The surface this binder covers is a patch of short helices, loops and strand on an oxidoreductase molybdopterin-binding domain-containing protein from Planctomycetaceae. Exposed prolines and other nonpolar side chains lie there among several acidic ones. The binder is a 64-residue helical minibinder. Every structure and binding effect described here comes from prediction, and none has been measured.

Target sequence: MSSSLTICGTIGEPVQLTATELSQLPEAWQVRDLATVVPGREGAAIRLSALLDAFPPTEGATHITLHASRDGFAASLPMEAVRDVGLLVYEQNAAPLTAERGGPFRFLIENAAPCKTAELDACANVKFVDRIEYSRGPGADTR

Starting binder sequence: SKDEMMIELFRLYKEAAKNGLVSREAHEETVSVVKAFLRIKKEAAEAYEAAKRYMEEKLREAKQ

In the starting model, the binder's first helix runs across target Pro26, Trp29, Asp53, Ala54 and Pro56. Its second helix passes from target Ile11 and Glu13 toward Glu21 and Gln24. Each variant is built from, and compared with, the parent sequence, meaning the best design up to that point. Substitutions always refer to the binder.

According to the prediction, M6E, R24N and K41Y together make the binder much worse at holding the target. In the parent, binder Met6 rests on target Pro26, Arg24 forms a salt bridge with target Glu13, and the loop residue Lys41 hydrogen-bonds to the backbone of target Gln24. The variant cannot be placed reliably, so its contacts are unknown. Putting a charge against a proline ring and removing an ion pair are both plausible costs.

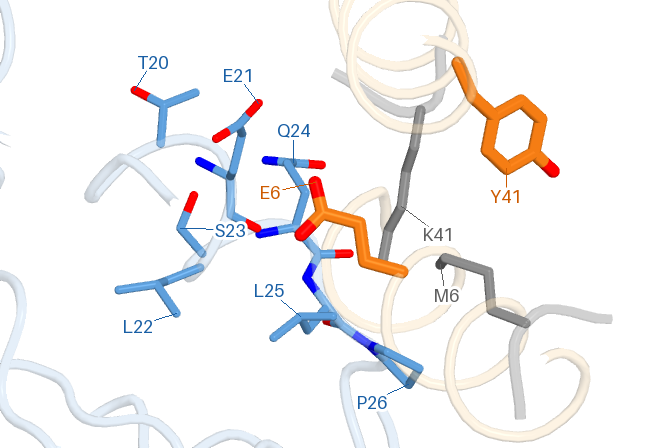
K41Y and M6E, overlaid on the parent's pose near target Gln24, Leu25 and Pro26, with old side chains gray, new ones orange and target residues blue. These views use one predicted model apiece and draw its polar contacts as dashes; the description keeps to bonds found in a majority of the models.

As far as predicted binding goes, the combination of K18N, K35I and L38F is strongly detrimental. Binder Lys18 only grazes target Glu59, but Lys35, in the second helix, pairs with target Glu21 and hydrogen-bonds to the Gln16 backbone. Isoleucine can do neither with its side chain. Phenylalanine may also crowd the spot where binder Leu38 meets target Glu21, Gln24 and Leu25, though there is no dependable model to check.

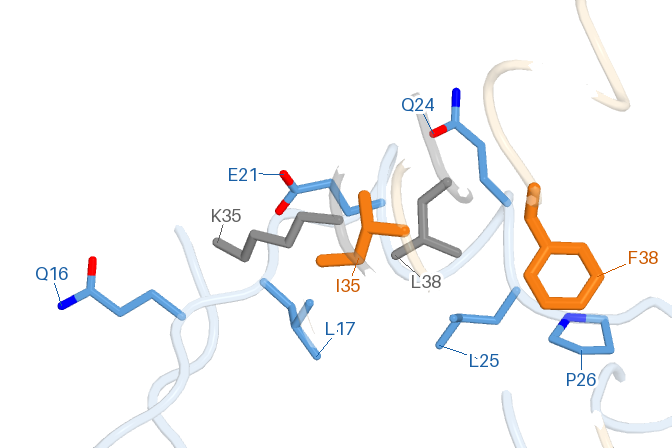
K35I and L38F beside target Gln16, Glu21, Gln24 and Leu25.

The Y13E, V34G and K42L changes seem to hurt predicted binding badly. In the parent, binder Tyr13 lies against target Pro56, Val34 against Phe55, and Lys42 against Thr20 and Gln24. No convincing complex emerges for the variant. Glutamate is a poor substitute for an aromatic ring on proline, while glycine removes a packing side chain and tends to destabilize helices.

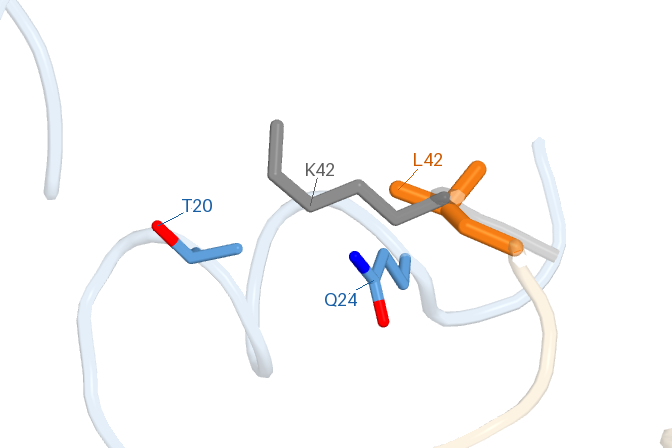
K42L next to target Thr20 and Gln24.

Relative to the parent sequence, Y13F with R24Y is predicted to bind worse, and its placement is uncertain. Phenylalanine keeps the ring that binder Tyr13 presents to target Pro56, whereas tyrosine at position 24 cannot form the salt bridge to target Glu13. The lost charge is a tempting explanation, but the missing hydroxyl at position 13 could also matter.

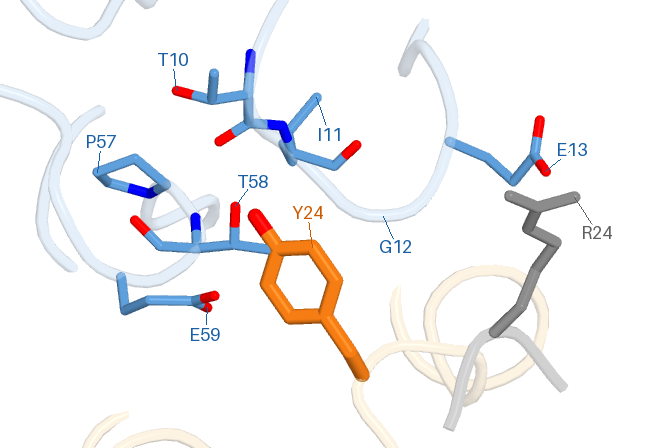
R24Y, superimposed on the parent's pose near target Ile11, Gly12 and Glu13.

The R24M and K35R variant should, by computation, bind far less tightly than the parent sequence. Methionine gives up the ion pair with target Glu13. Arginine retains the charge that binder Lys35 offers target Glu21, but its broader tip has a different hydrogen-bonding geometry. Without a trustworthy pose, we cannot tell whether it fits.

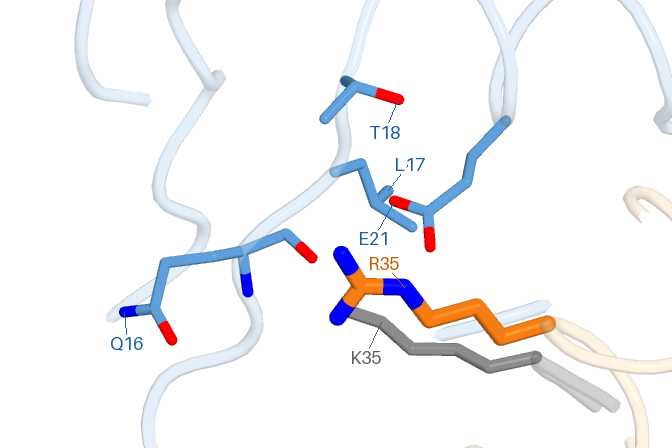
K35R, laid onto the parent's pose beside target Gln16 and Glu21.

For R24K with K41S, the computed verdict is a binder likely much looser than the parent sequence, with no well-defined position on the target. Lysine preserves the positive charge facing target Glu13, so keeping that charge is not enough to protect this variant. Serine may be too short to reach target Gln24 as binder Lys41 does, or arginine's shape may matter at position 24.

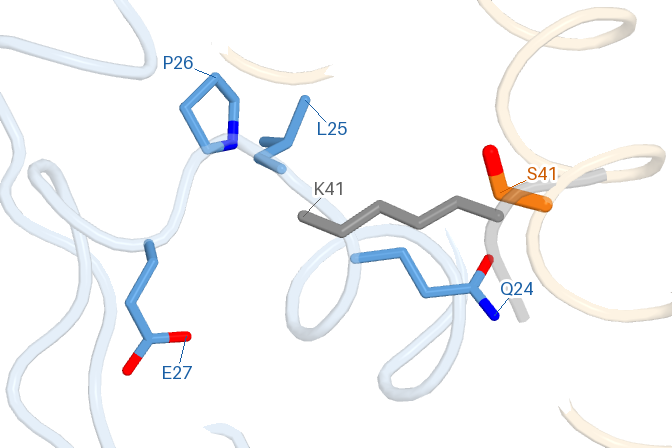
K41S near target Gln24, Leu25 and Pro26.

According to the prediction, K14Q, K18P and H27R leave the binder far worse at holding the target. Glutamine cannot maintain the salt bridge from binder Lys14 to target Asp53, and arginine may not fit where binder His27 sits against target Ile11, Gly12 and Glu13. Proline, which lacks a backbone NH, could also distort the first helix. The modelled complex is too uncertain to distinguish these possibilities.

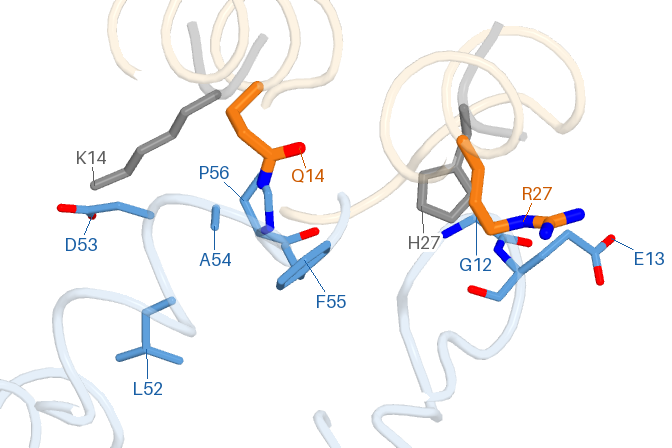
H27R and K14Q, overlaid on the parent's pose with target Gly12, Glu13 and Asp53.

In terms of expected binding, K14I with K42N is highly detrimental, and again no reliable arrangement is found. Isoleucine removes a positive charge close to target Arg83, but also the salt bridge to target Asp53, which may be worth more than the relief from repulsion. Asparagine meanwhile shortens the binder side chain that lies along target Thr20 and Gln24.

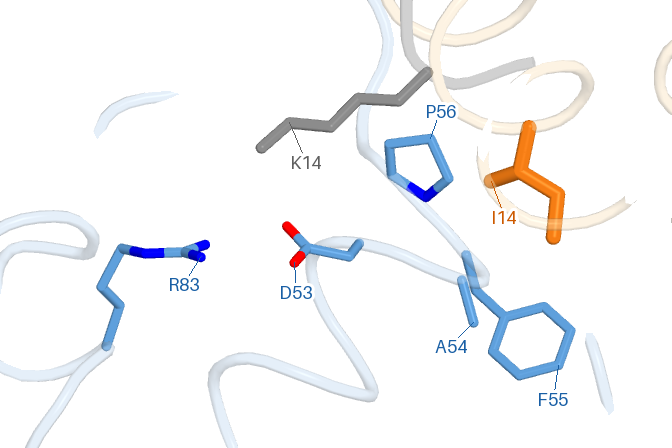
K14I, placed on the parent's pose near target Asp53 and Arg83.

The I7T, F10W and K42P changes seem to do serious harm to predicted binding. Binder Ile7 and Phe10 cover target Pro26 and Trp29, with Phe10 also reaching Leu25 and Ala54. Threonine brings polarity to this nonpolar patch, tryptophan demands more room, and proline constrains the binder's loop. Any of these might explain why the variant finds no clear pose.

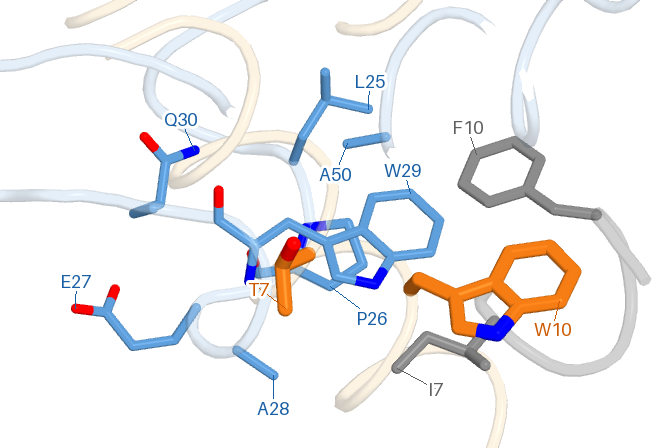
F10W and I7T, superimposed on the parent's pose beside target Leu25, Pro26 and Trp29.

Compared with the parent sequence, the variant with M6Y, Y13M and K41L is expected to bind much worse. A bulky ring replaces the flexible methionine at target Pro26, while a flexible chain replaces the ring at target Pro56. Leucine has no side-chain donor for the backbone of target Gln24. The variant's own contacts are unresolved, but added hydrophobicity evidently does not guarantee a better prediction.

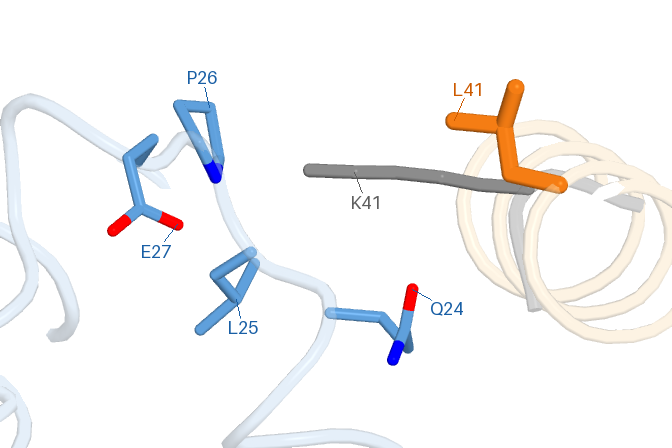
K41L, laid onto the parent's pose near target Gln24, Leu25 and Pro26.

The M6L and K14R variant is predicted to bind far more tightly than the parent sequence. Binder Leu6 rests on target Pro26, as methionine did. Binder Arg14 stays against target Asp53, but hydrogen-bonds to its backbone in place of the earlier salt bridge, and the close approach to target Arg83 disappears. Leucine's lower flexibility and arginine's additional donors could each help, and their contributions cannot be separated. Both substitutions enter the parent sequence.

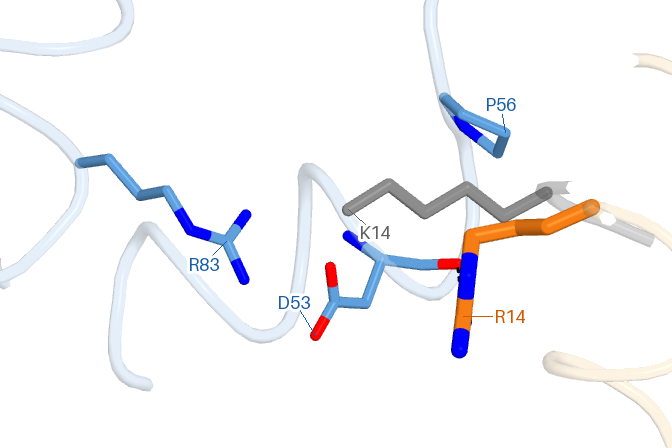
K14R with target Asp53, Pro56 and Arg83.

For T30H, V31I and L38V, the computed verdict is a binder likely tighter than the parent sequence. Binder Thr30 had no persistent contact, whereas His30 hydrogen-bonds to the backbone of target Asp53 and Ala54 and leans on Pro56. Binder position 31 moves from target Val15 to Phe55, and the smaller Val38 keeps Glu21 while releasing Gln24 and Leu25.

The whole binder also shifts. Its Phe10 leaves target Leu25 and Trp29 and now meets Asp53 as well as Pro26, and its Arg14 trades the backbone hydrogen bond for a salt bridge to Asp53. Histidine's polar ring seems well suited to this stretch of backbone, though the gain belongs to the three substitutions jointly. All are carried forward.

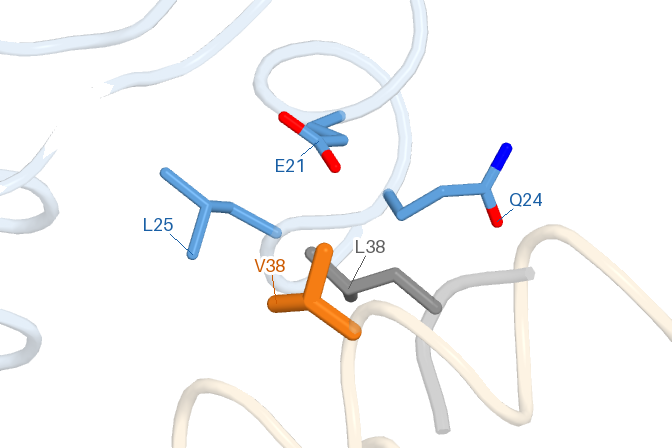
L38V beside target Glu21, Gln24 and Leu25.

According to the prediction, A17R, S23T and A51L make the binder better at holding the target. Binder Ala17 had no lasting contact, but Arg17 reaches a target loop, forming a salt bridge with Glu59 and a hydrogen bond to the Pro57 backbone. This is the most direct explanation, although Thr23 in the binder's loop and Leu51 in its third helix could act indirectly without touching the target. Elsewhere, binder Lys2 takes over hydrogen bonding to target Gln24 from Lys41, Ile31 gains target Ile11, and Lys42 leaves target Thr20. This variant becomes the parent sequence.

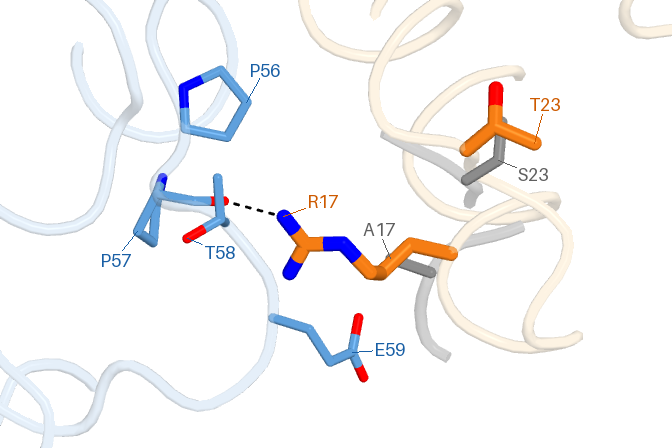
A17R and S23T, shown with target Pro56, Pro57, Thr58 and Glu59.

As far as predicted binding goes, the set K35L, V38L and K58A is detrimental. In the current parent, binder Lys35 lies on target Val15, and Val38 touches Glu21, Gln24 and Leu25. Both leucines keep those contacts and add target Phe55, while binder Ile40 loses Gln24. Position 58, in the third helix, stays clear of the interface. The contacts do not readily explain the decline, and the parent is retained.

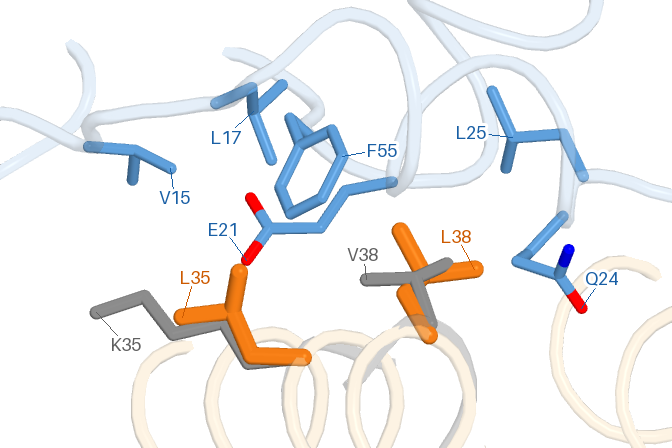
V38L and K35L among target Val15, Glu21, Gln24, Leu25 and Phe55.

The F10K, Y13T and I31L changes seem to damage predicted binding severely, leaving no credible pose. Lysine puts a charge where binder Phe10 covers target Pro26, Asp53 and Ala54. Threonine removes the ring lying on target Pro56, and leucine reshapes the contact with target Ile11 and Phe55. Losing both aromatic side chains is a plausible cause.

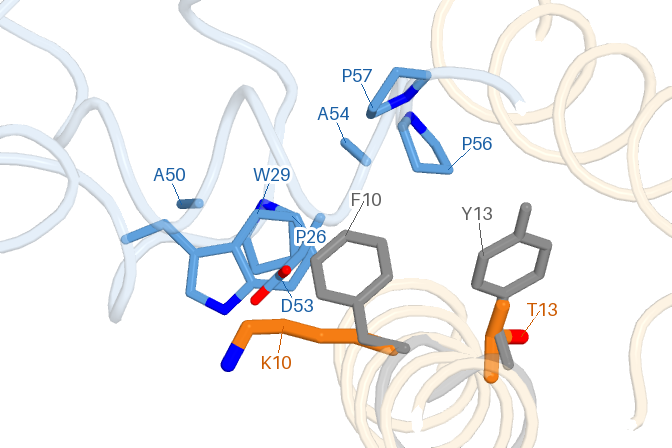
F10K and Y13T, overlaid on the parent's pose near target Pro26, Asp53, Ala54 and Pro56.

Relative to the parent sequence, K2Y with V38L is predicted to bind worse. Binder Lys2 hydrogen-bonds to both the side chain and backbone of target Gln24, whereas Tyr2 makes no sustained contact. Leu38 again adds target Phe55. Binder Lys35 takes over target Gln16 and Glu21 from Arg39, and Ile31 loses target Ile11. The missing hydrogen bonds may matter. Leu38 has also now appeared in two variants that fall short of this parent, hinting that valine suits the shifted pose better, though it is never changed alone.

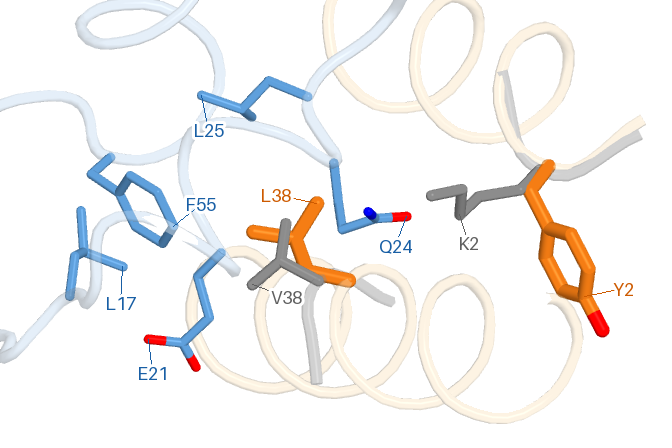
V38L and K2Y with target Glu21, Gln24, Leu25 and Phe55.

The best design overall therefore carries M6L, K14R, A17R, S23T, T30H, V31I, L38V and A51L. It is predicted to bind far better than the starting design, and its interface is modelled with confidence.

Final binder sequence: SKDEMLIELFRLYREARKNGLVTREAHEEHISVVKAFVRIKKEAAEAYEALKRYMEEKLREAKQ

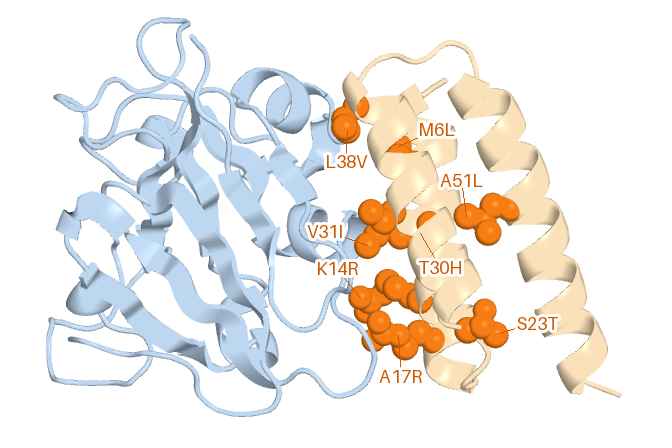
The whole final complex, with the target pale blue, the binder pale orange and side chains that differ from the start as orange spheres.

For this target, the predictions favor nonpolar packing bordered by hydrogen-bond donors and positive charges. On the binder's first helix, aliphatic Leu6 and Ile7 cover target Pro26, with Ile7 also meeting Trp29, while aromatic Phe10 and Tyr13 lie on Ala54 and Pro56 respectively. On the second helix, the compact, branched Ile31, Val34 and Val38 cover the surface from target Ile11 across Phe55 to Leu25. Binder His27 and His30 supply rings that both pack on target Pro56 and hydrogen-bond to nearby backbone. Around these, binder Arg14, Arg17 and Arg39 pair with target Asp53, Glu59 and Glu21, and Lys2 hydrogen-bonds to Gln24.

The predictions argue against charged or small polar residues at binder positions 6, 7, 10 and 13, removing the charge at 14, placing glycine or proline in the contact helices, and enlarging Val38 merely to gain contact. Every variant combines substitutions, so these preferences for individual positions remain inferences.